The binder covers a patch of the REDY-like protein HapK, from Sphingomonadaceae, where an arginine-bearing helix lies beside a strand with nonpolar side chains. Every structure and binding outcome here is a prediction, and nothing has been measured.

Target: MARFHIVFNTAAKPGRGEEYSEWCRVQHFPDIMRVPGLVSAKRFKVMGKGGEDQDRFVAILEVECDDPRDVMREIGRRNGTPEMPGSDCYDPASVTVTFTELEGEWNAAA

Starting minibinder, of 83 residues: MKYIISFEDVGEEEREAKSRDEAIAIGHGVLVAKLVDEEIITKDEAAALELQSFVKGENIEAVVVRDPKSGVAWAMLVEEVEE

Backbone model:
Amino acid sequence: MARFHIVFNTAAKPGRGEEYSEWCRVQHFPDIMRVPGLVSAKRFKVMGKGGEDQDRFVAILEVECDDPRDVMREIGRRNGTPEMPGSDCYDPASVTVTFTELEGEWNAAA
Amino acid sequence: MKYIISFEDVGEEEREAKSRDEAIAIGHGVLVAKLVDEEIITKDEAAALELQSFVKGENIEAVVVRDPKSGVAWAMLVEEVEE
Repeated sequence: MARFHIVFNTAAKPGRGEEYSEWCRVQHFPDIMRVPGLVSAKRFKVMGKGGEDQDRFVAILEVECDDPRDVMREIGRRNGTPEMPGSDCYDPASVTVTFTELEGEWNAAA
Repeated sequence: MKYIISFEDVGEEEREAKSRDEAIAIGHGVLVAKLVDEEIITKDEAAALELQSFVKGENIEAVVVRDPKSGVAWAMLVEEVEE
């Protein structure tokens, strides 16, 4: 097993950023965390240059597994089922996915 | 254009296709042939399978192949290969 991050960049449909964030908080990310291999998940709101809301979000799923694509496929298998109800609040065409392997980690001293 | 098509059991294939839709069709055919050959489904069940994308992104499409009667599903990823 190795440590990976699956990085998503997504956009809410216009004007639906808060709806997307609430659905993620209450429903989607709790369901994702039940997927085998998930270690942690962090979700970030993309900041505009003038501080403006971009309705774009980055999600970083930390997984421990043999192949992070297996985790991605399992999320897909569950998506839209009672285990992981879907939502129409985001733009599927906006999605990019990057699979990364942990190469190093540094922590600030306490 | 080249695509990497990968399946639940860590198998992957690199295929040339004219479009992502063609790559998905190729991957669907490979998956179905394996399922029928291993007697996991019948040919009639294979003809009834439904495809739905759950990620339709810029660089990847993730597709679920589902038997509407049983609810059993298989997932594949189709990724564009960049230079």

Each step edits the binder and is compared with the reference, the best design so far.

## Step 1: Position 56

Q: Loop residue K56 only grazes target P92 and A93. What does K56->R do?

A: Predicted affinity is essentially unchanged, and the reference stays. Arginine keeps the positive charge and makes the same faint contact.

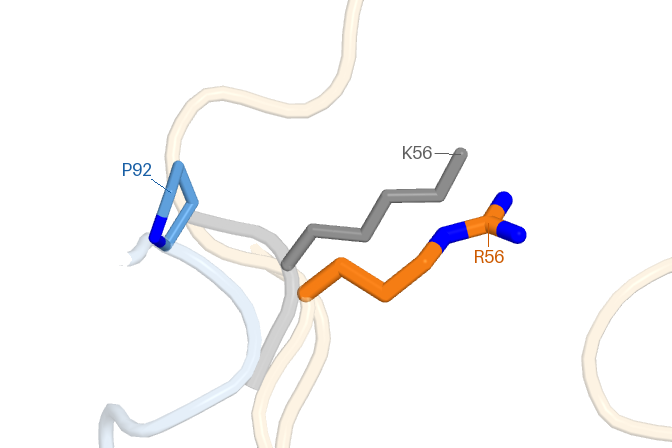
K56->R beside target P92, with the old side chain gray, the new one orange and target residues blue. Each close-up shows one of several predicted models, with close polar atoms joined by dashes; a bond that most other predictions lack is treated as absent in the text.

## Step 2: Positions 8, 13, 20 and 55

Q: Loop residue E8 forms a salt bridge with target R77, strand residue V55 packs against target M72 and V95, and E13 and R20 make no steady contact. How do E8->D, E13->V, R20->Q and V55->I fare together?

A: The modelled interaction gets stronger, giving a new reference. D8 pairs with both target R73 and R77, I55 keeps valine's partners, and positions 13 and 20 stay off the interface. Binder F54 and K56 gain hydrogen bonds to target Y90 and P92, while E58 loses one to target V95. Better charge pairing and a fuller nonpolar fit may both help, but this step cannot separate them.

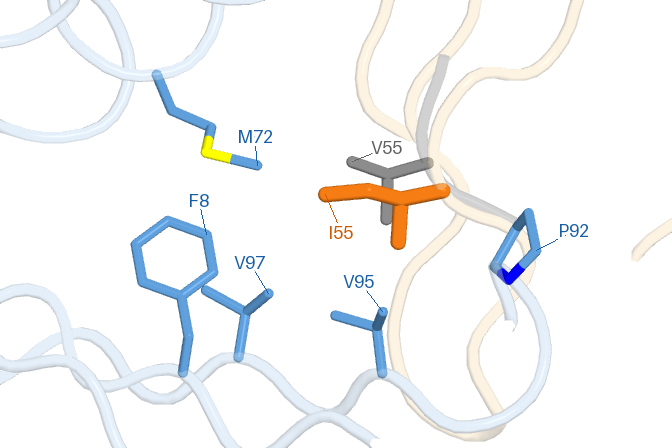
V55->I with target F8, M72, P92, V95 and V97.

## Step 3: Position 77

Q: From its strand, binder L77 rests against target R69, M72 and R73. What follows from L77->S?

A: Predicted affinity falls sharply, so the edit is dropped. No reliable binding arrangement emerges. Small, polar serine probably cannot cover the methionine and the arginines' hydrocarbon stems as leucine does.

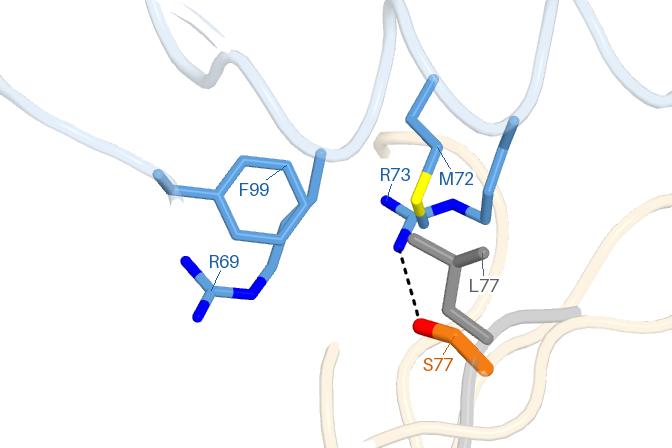
L77->S with target R69, M72, R73 and F99.

## Step 4: Position 73

Q: Binder A73, on the same strand, just brushes target R77. What about A73->G?

A: It is expected to enhance affinity and joins the reference. Glycine's contact is equally faint, but binder R66 gains a hydrogen bond to the backbone of target N79, while V64 leaves target G76. Removing the methyl may let the sheet settle differently.

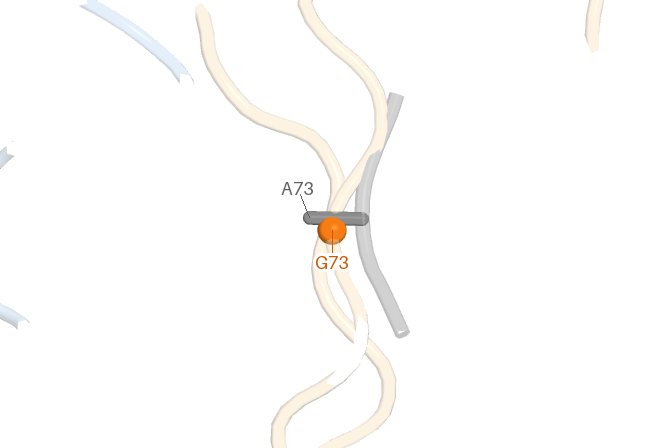
A73->G, with no target residue close enough to draw.

## Step 5: Position 57

Q: Loop residue G57 lightly touches target P92, A93 and V95. What does a methyl do here, in G57->A?

A: The modelled interaction gets much weaker, and glycine stays. Alanine does pack against target V95, so the new contact does not explain the loss. The loop may need a backbone shape that glycine adopts more easily.

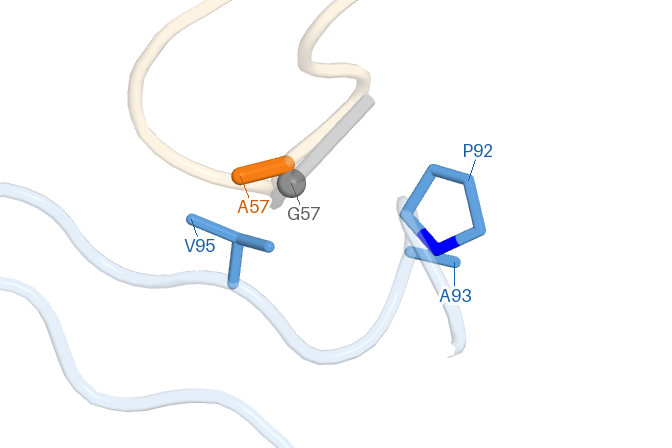
G57->A with target P92, A93 and V95.

## Step 6: Position 76

Q: Binder strand residue M76 has no steady target contact. Does M76->F matter?

A: Predicted affinity rises, and the edit is carried forward. F76 only skims target R73, V64 returns to target G76, and binder D8 nears the like-charged target D70. The benefit may be indirect, through packing within the binder.

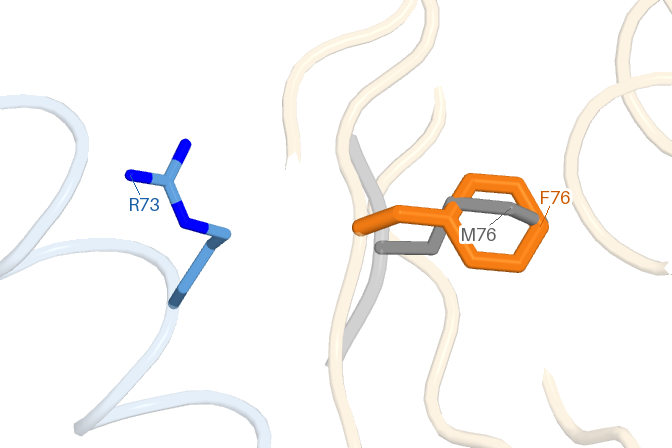
M76->F with target R73.

## Step 7: Positions 8 and 79

Q: Binder D8 pairs with target R73 and R77 but lies near target D70, and strand residue E79 pairs with target R69. What happens with D8->S and E79->Q?

A: The pair is expected to reduce affinity greatly and is discarded. S8 hardly reaches target D70 and R73, Q79 holds R69 by a hydrogen bond, and V64 slips off target G76. Losing the salt bridges likely outweighs any relief from repulsion, though each edit's share is unknown.

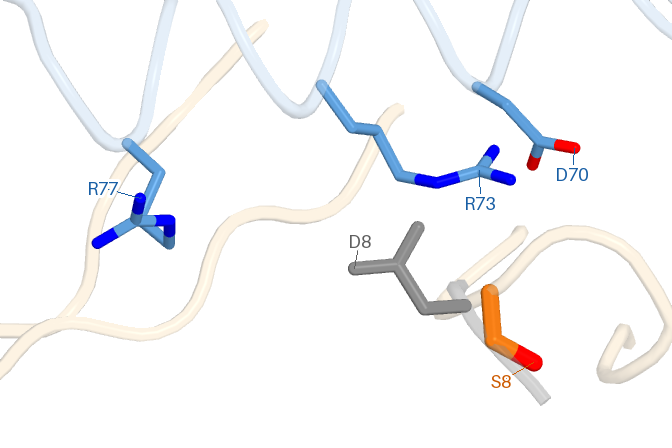
D8->S with target D70, R73 and R77.

## Step 8: Positions 62 and 80

Q: Neither A62 nor E80, both on binder strands, steadily touches the target. What comes of A62->V with E80->K?

A: The modelled interaction gets stronger, and both enter the reference. V62 packs against target M72, while K80 makes no steady contact. Binder F54 gains target M72 and I75, and I55 trades M72 for target F8. Valine plausibly fills out a nonpolar cluster, although it is not tested alone.

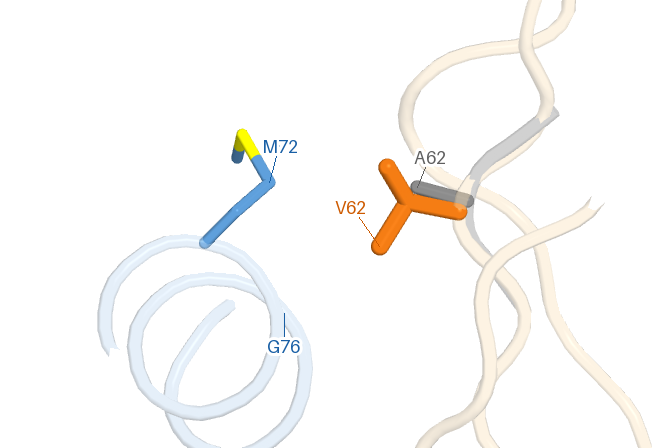
A62->V with target M72 and G76.

## Step 9: Positions 6 and 77

Q: Strand residue S6 hydrogen-bonds to target R73, and L77 covers target R69, M72 and R73. How do S6->E and L77->N compare?

A: Predicted affinity falls steeply, leaving the reference as it is. E6 forms a salt bridge with R73 but sits near acidic target D67 and D70. N77 hydrogen-bonds to R73 without leucine's packing. Repulsion may contribute, and the lost nonpolar cover echoes step 3.

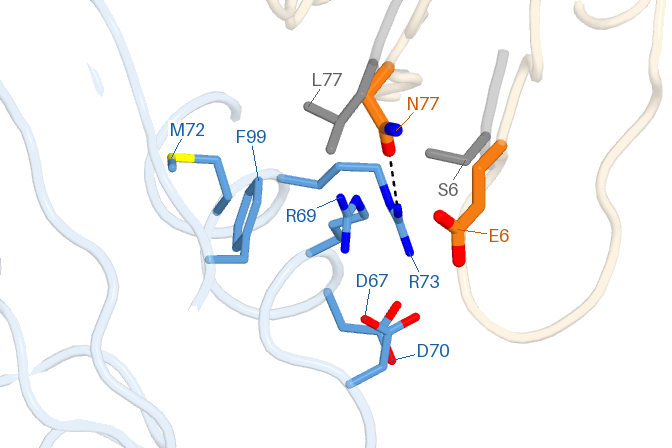
S6->E and L77->N with target D67, R69, D70, M72, R73 and F99.

## Step 10: Position 51

Q: L51, on the strand carrying F54 and I55, has no steady target contact. What is the effect of L51->D?

A: The modelled interaction gets far weaker, and leucine is retained. D51 makes no steady contact either, yet F54 loses target M72 and K56 loses target P92. Aspartate, a poor strand former, may disturb the structure that positions them.

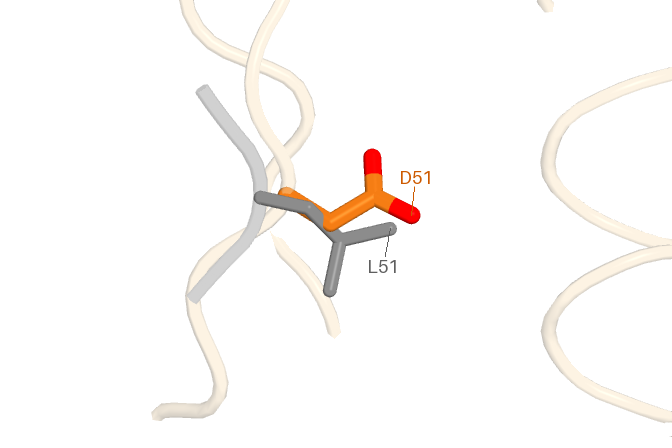
L51->D, with no target residue near enough to show.

## Step 11: Position 55

Q: I55 sits against target F8 and V95. What does the reversal I55->V bring?

A: Predicted affinity falls, so isoleucine stays. Valine touches target M72 and V95 but not F8, and binder F54 and K56 lose their hydrogen bonds to target Y90 and P92. Isoleucine's extra carbon seems to help seat this whole segment.

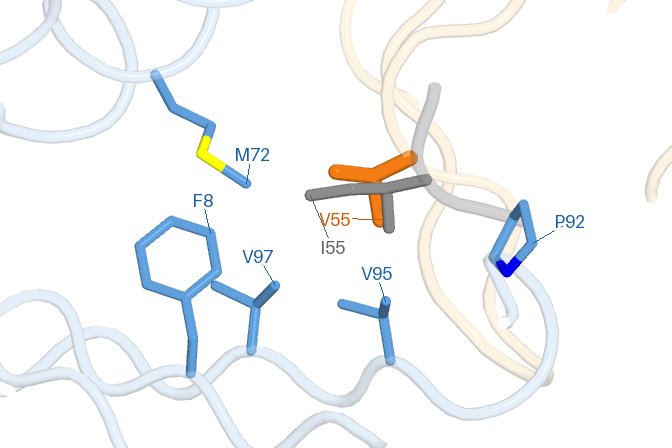
I55->V with target F8, M72, P92, V95 and V97.

## Step 12: Positions 54, 57, 66 and 75

Q: F54 packs against target M72, I75, G76 and N79 and hydrogen-bonds to Y90, while G57 grazes target P92, A93 and V95. On neighbouring strands, R66 hydrogen-bonds to the backbone of target R77, and A75 meets target R73. What about F54->H, G57->N, R66->V and A75->L together?

A: A large fall in predicted affinity rules out the set. The complex has no dependable modelled arrangement. Histidine's polarity, the missing glycine, valine's inability to hydrogen-bond through its side chain and leucine's bulk could each contribute.

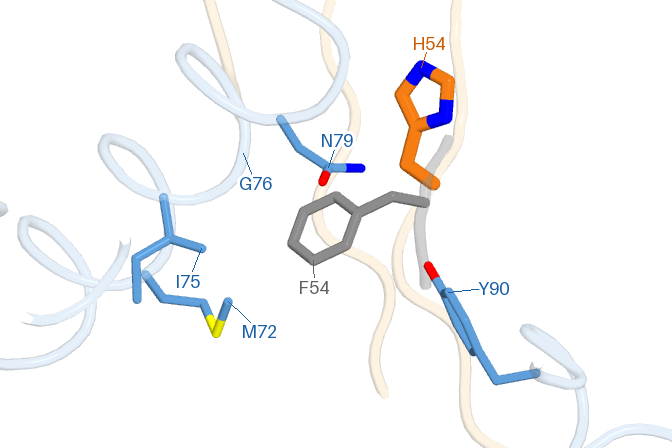
F54->H, laid onto the earlier design's pose, with target M72, I75, G76, N79 and Y90.

## Step 13: Positions 7 and 28

Q: Strand residue F7 brushes target R73, and helix residue H28 has no steady contact. Where do F7->L and H28->R lead?

A: They are expected to enhance affinity and become part of the reference. L7 still only brushes R73, and R28 stays off the interface. S6 loses its hydrogen bond to R73, and D8 no longer sits close to target D70. Less repulsion might help, but the contacts offer no clear explanation.

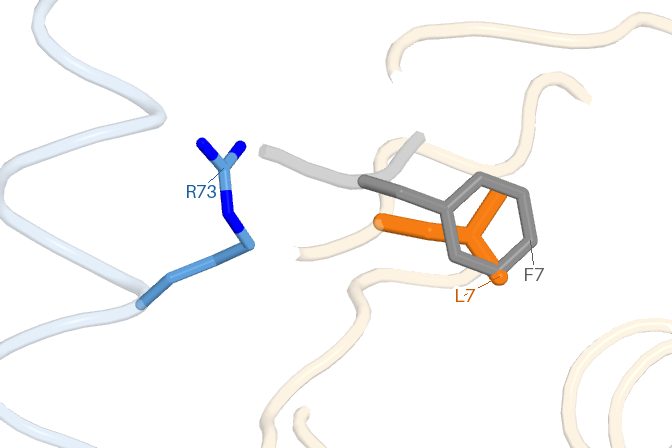
F7->L with target R73.

## Step 14: Positions 6, 7, 55 and 64

Q: S6 skims target R69 and R73, L7 skims R73, I55 packs against target F8, V95 and V97, and V64 lies over target G76. What results from S6->E, L7->I, I55->K and V64->M?

A: The modelled interaction gets much weaker, and none is kept. No trustworthy pose is found. Placing lysine's charge in a nonpolar patch is a plausible cause, though the other edits may share responsibility.

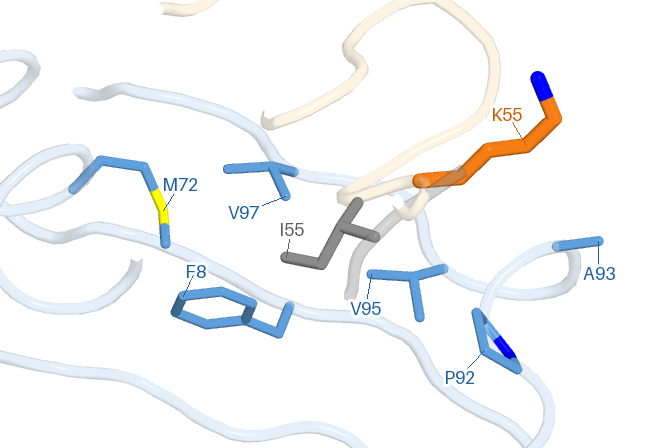
I55->K, laid onto the earlier design's pose, with target F8, M72, P92, A93, V95 and V97.

## Step 15: Position 8

Q: D8 forms salt bridges with target R73 and R77. How does D8->P fare?

A: It is expected to reduce affinity and is set aside. Proline scarcely touches R73, and binder F54 loses its hydrogen bond to target Y90. The missing charge is the likely cause, perhaps alongside a stiffer loop.

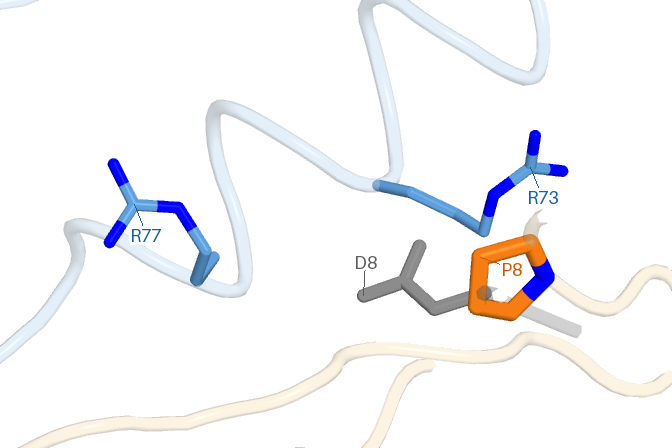
D8->P with target R73 and R77.

## Step 16: Positions 8 and 58

Q: D8 pairs with those same arginines, while loop residue E58 just reaches target V95. What do D8->E and E58->R do?

A: Predicted affinity falls a long way, and the reference stands. E8 keeps the charge but loses the salt bridges. R58 gains a backbone hydrogen bond with target V95 and packs against T96, while binder F54 and K56 lose their bonds to target Y90 and P92. Aspartate's shorter reach may fit better, but E58->R could also shift the binder.

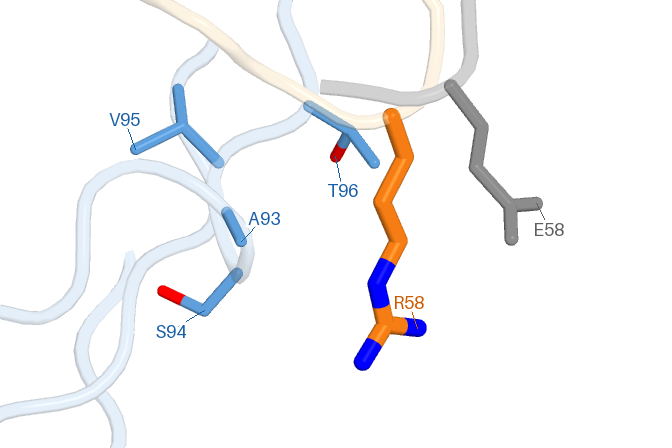
E58->R with target A93, S94, V95 and T96.

## What the target wants

The best design comes from step 13 and includes the edits of steps 2, 4, 6 and 8. Its predicted affinity is far above the starting design's, and its interface is modelled with confidence.

Final binder: MKYIISLDDVGEVEREAKSQDEAIAIGRGVLVAKLVDEEIITKDEAAALELQSFIKGENIEVVVVRDPKSGVGWAFLVEKVEE

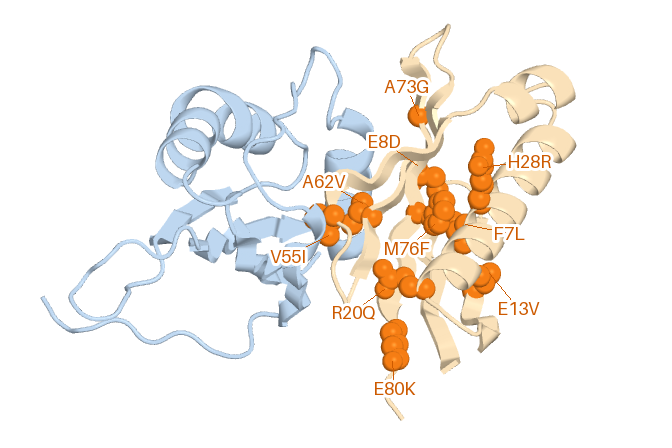
The final complex, with the target pale blue, the binder pale orange and side chains that differ from the start as orange spheres.

The predictions favor a nonpolar centre. Binder F54, V62 and L77 gather around target M72, I55 reaches target F8, V95 and V97, and I60 covers target V97 and F99. Compact V64 and A75 lie against the target helix.

Around that centre, they favor acidic side chains facing arginines: binder D8 for target R73 and R77, and E79 for target R69. Binder F54, K56, N59 and R66 add hydrogen bonds, largely to the target's backbone.

They also favor glycine at binder positions 57 and 73, phenylalanine at 76 and leucine at 51, despite little direct contact. Avoid polar replacements at 77, a smaller side chain at 55 and loss of the aspartate at 8. Charge at 55 and glutamate at 6 also look unfavorable, though both are tested only alongside other edits.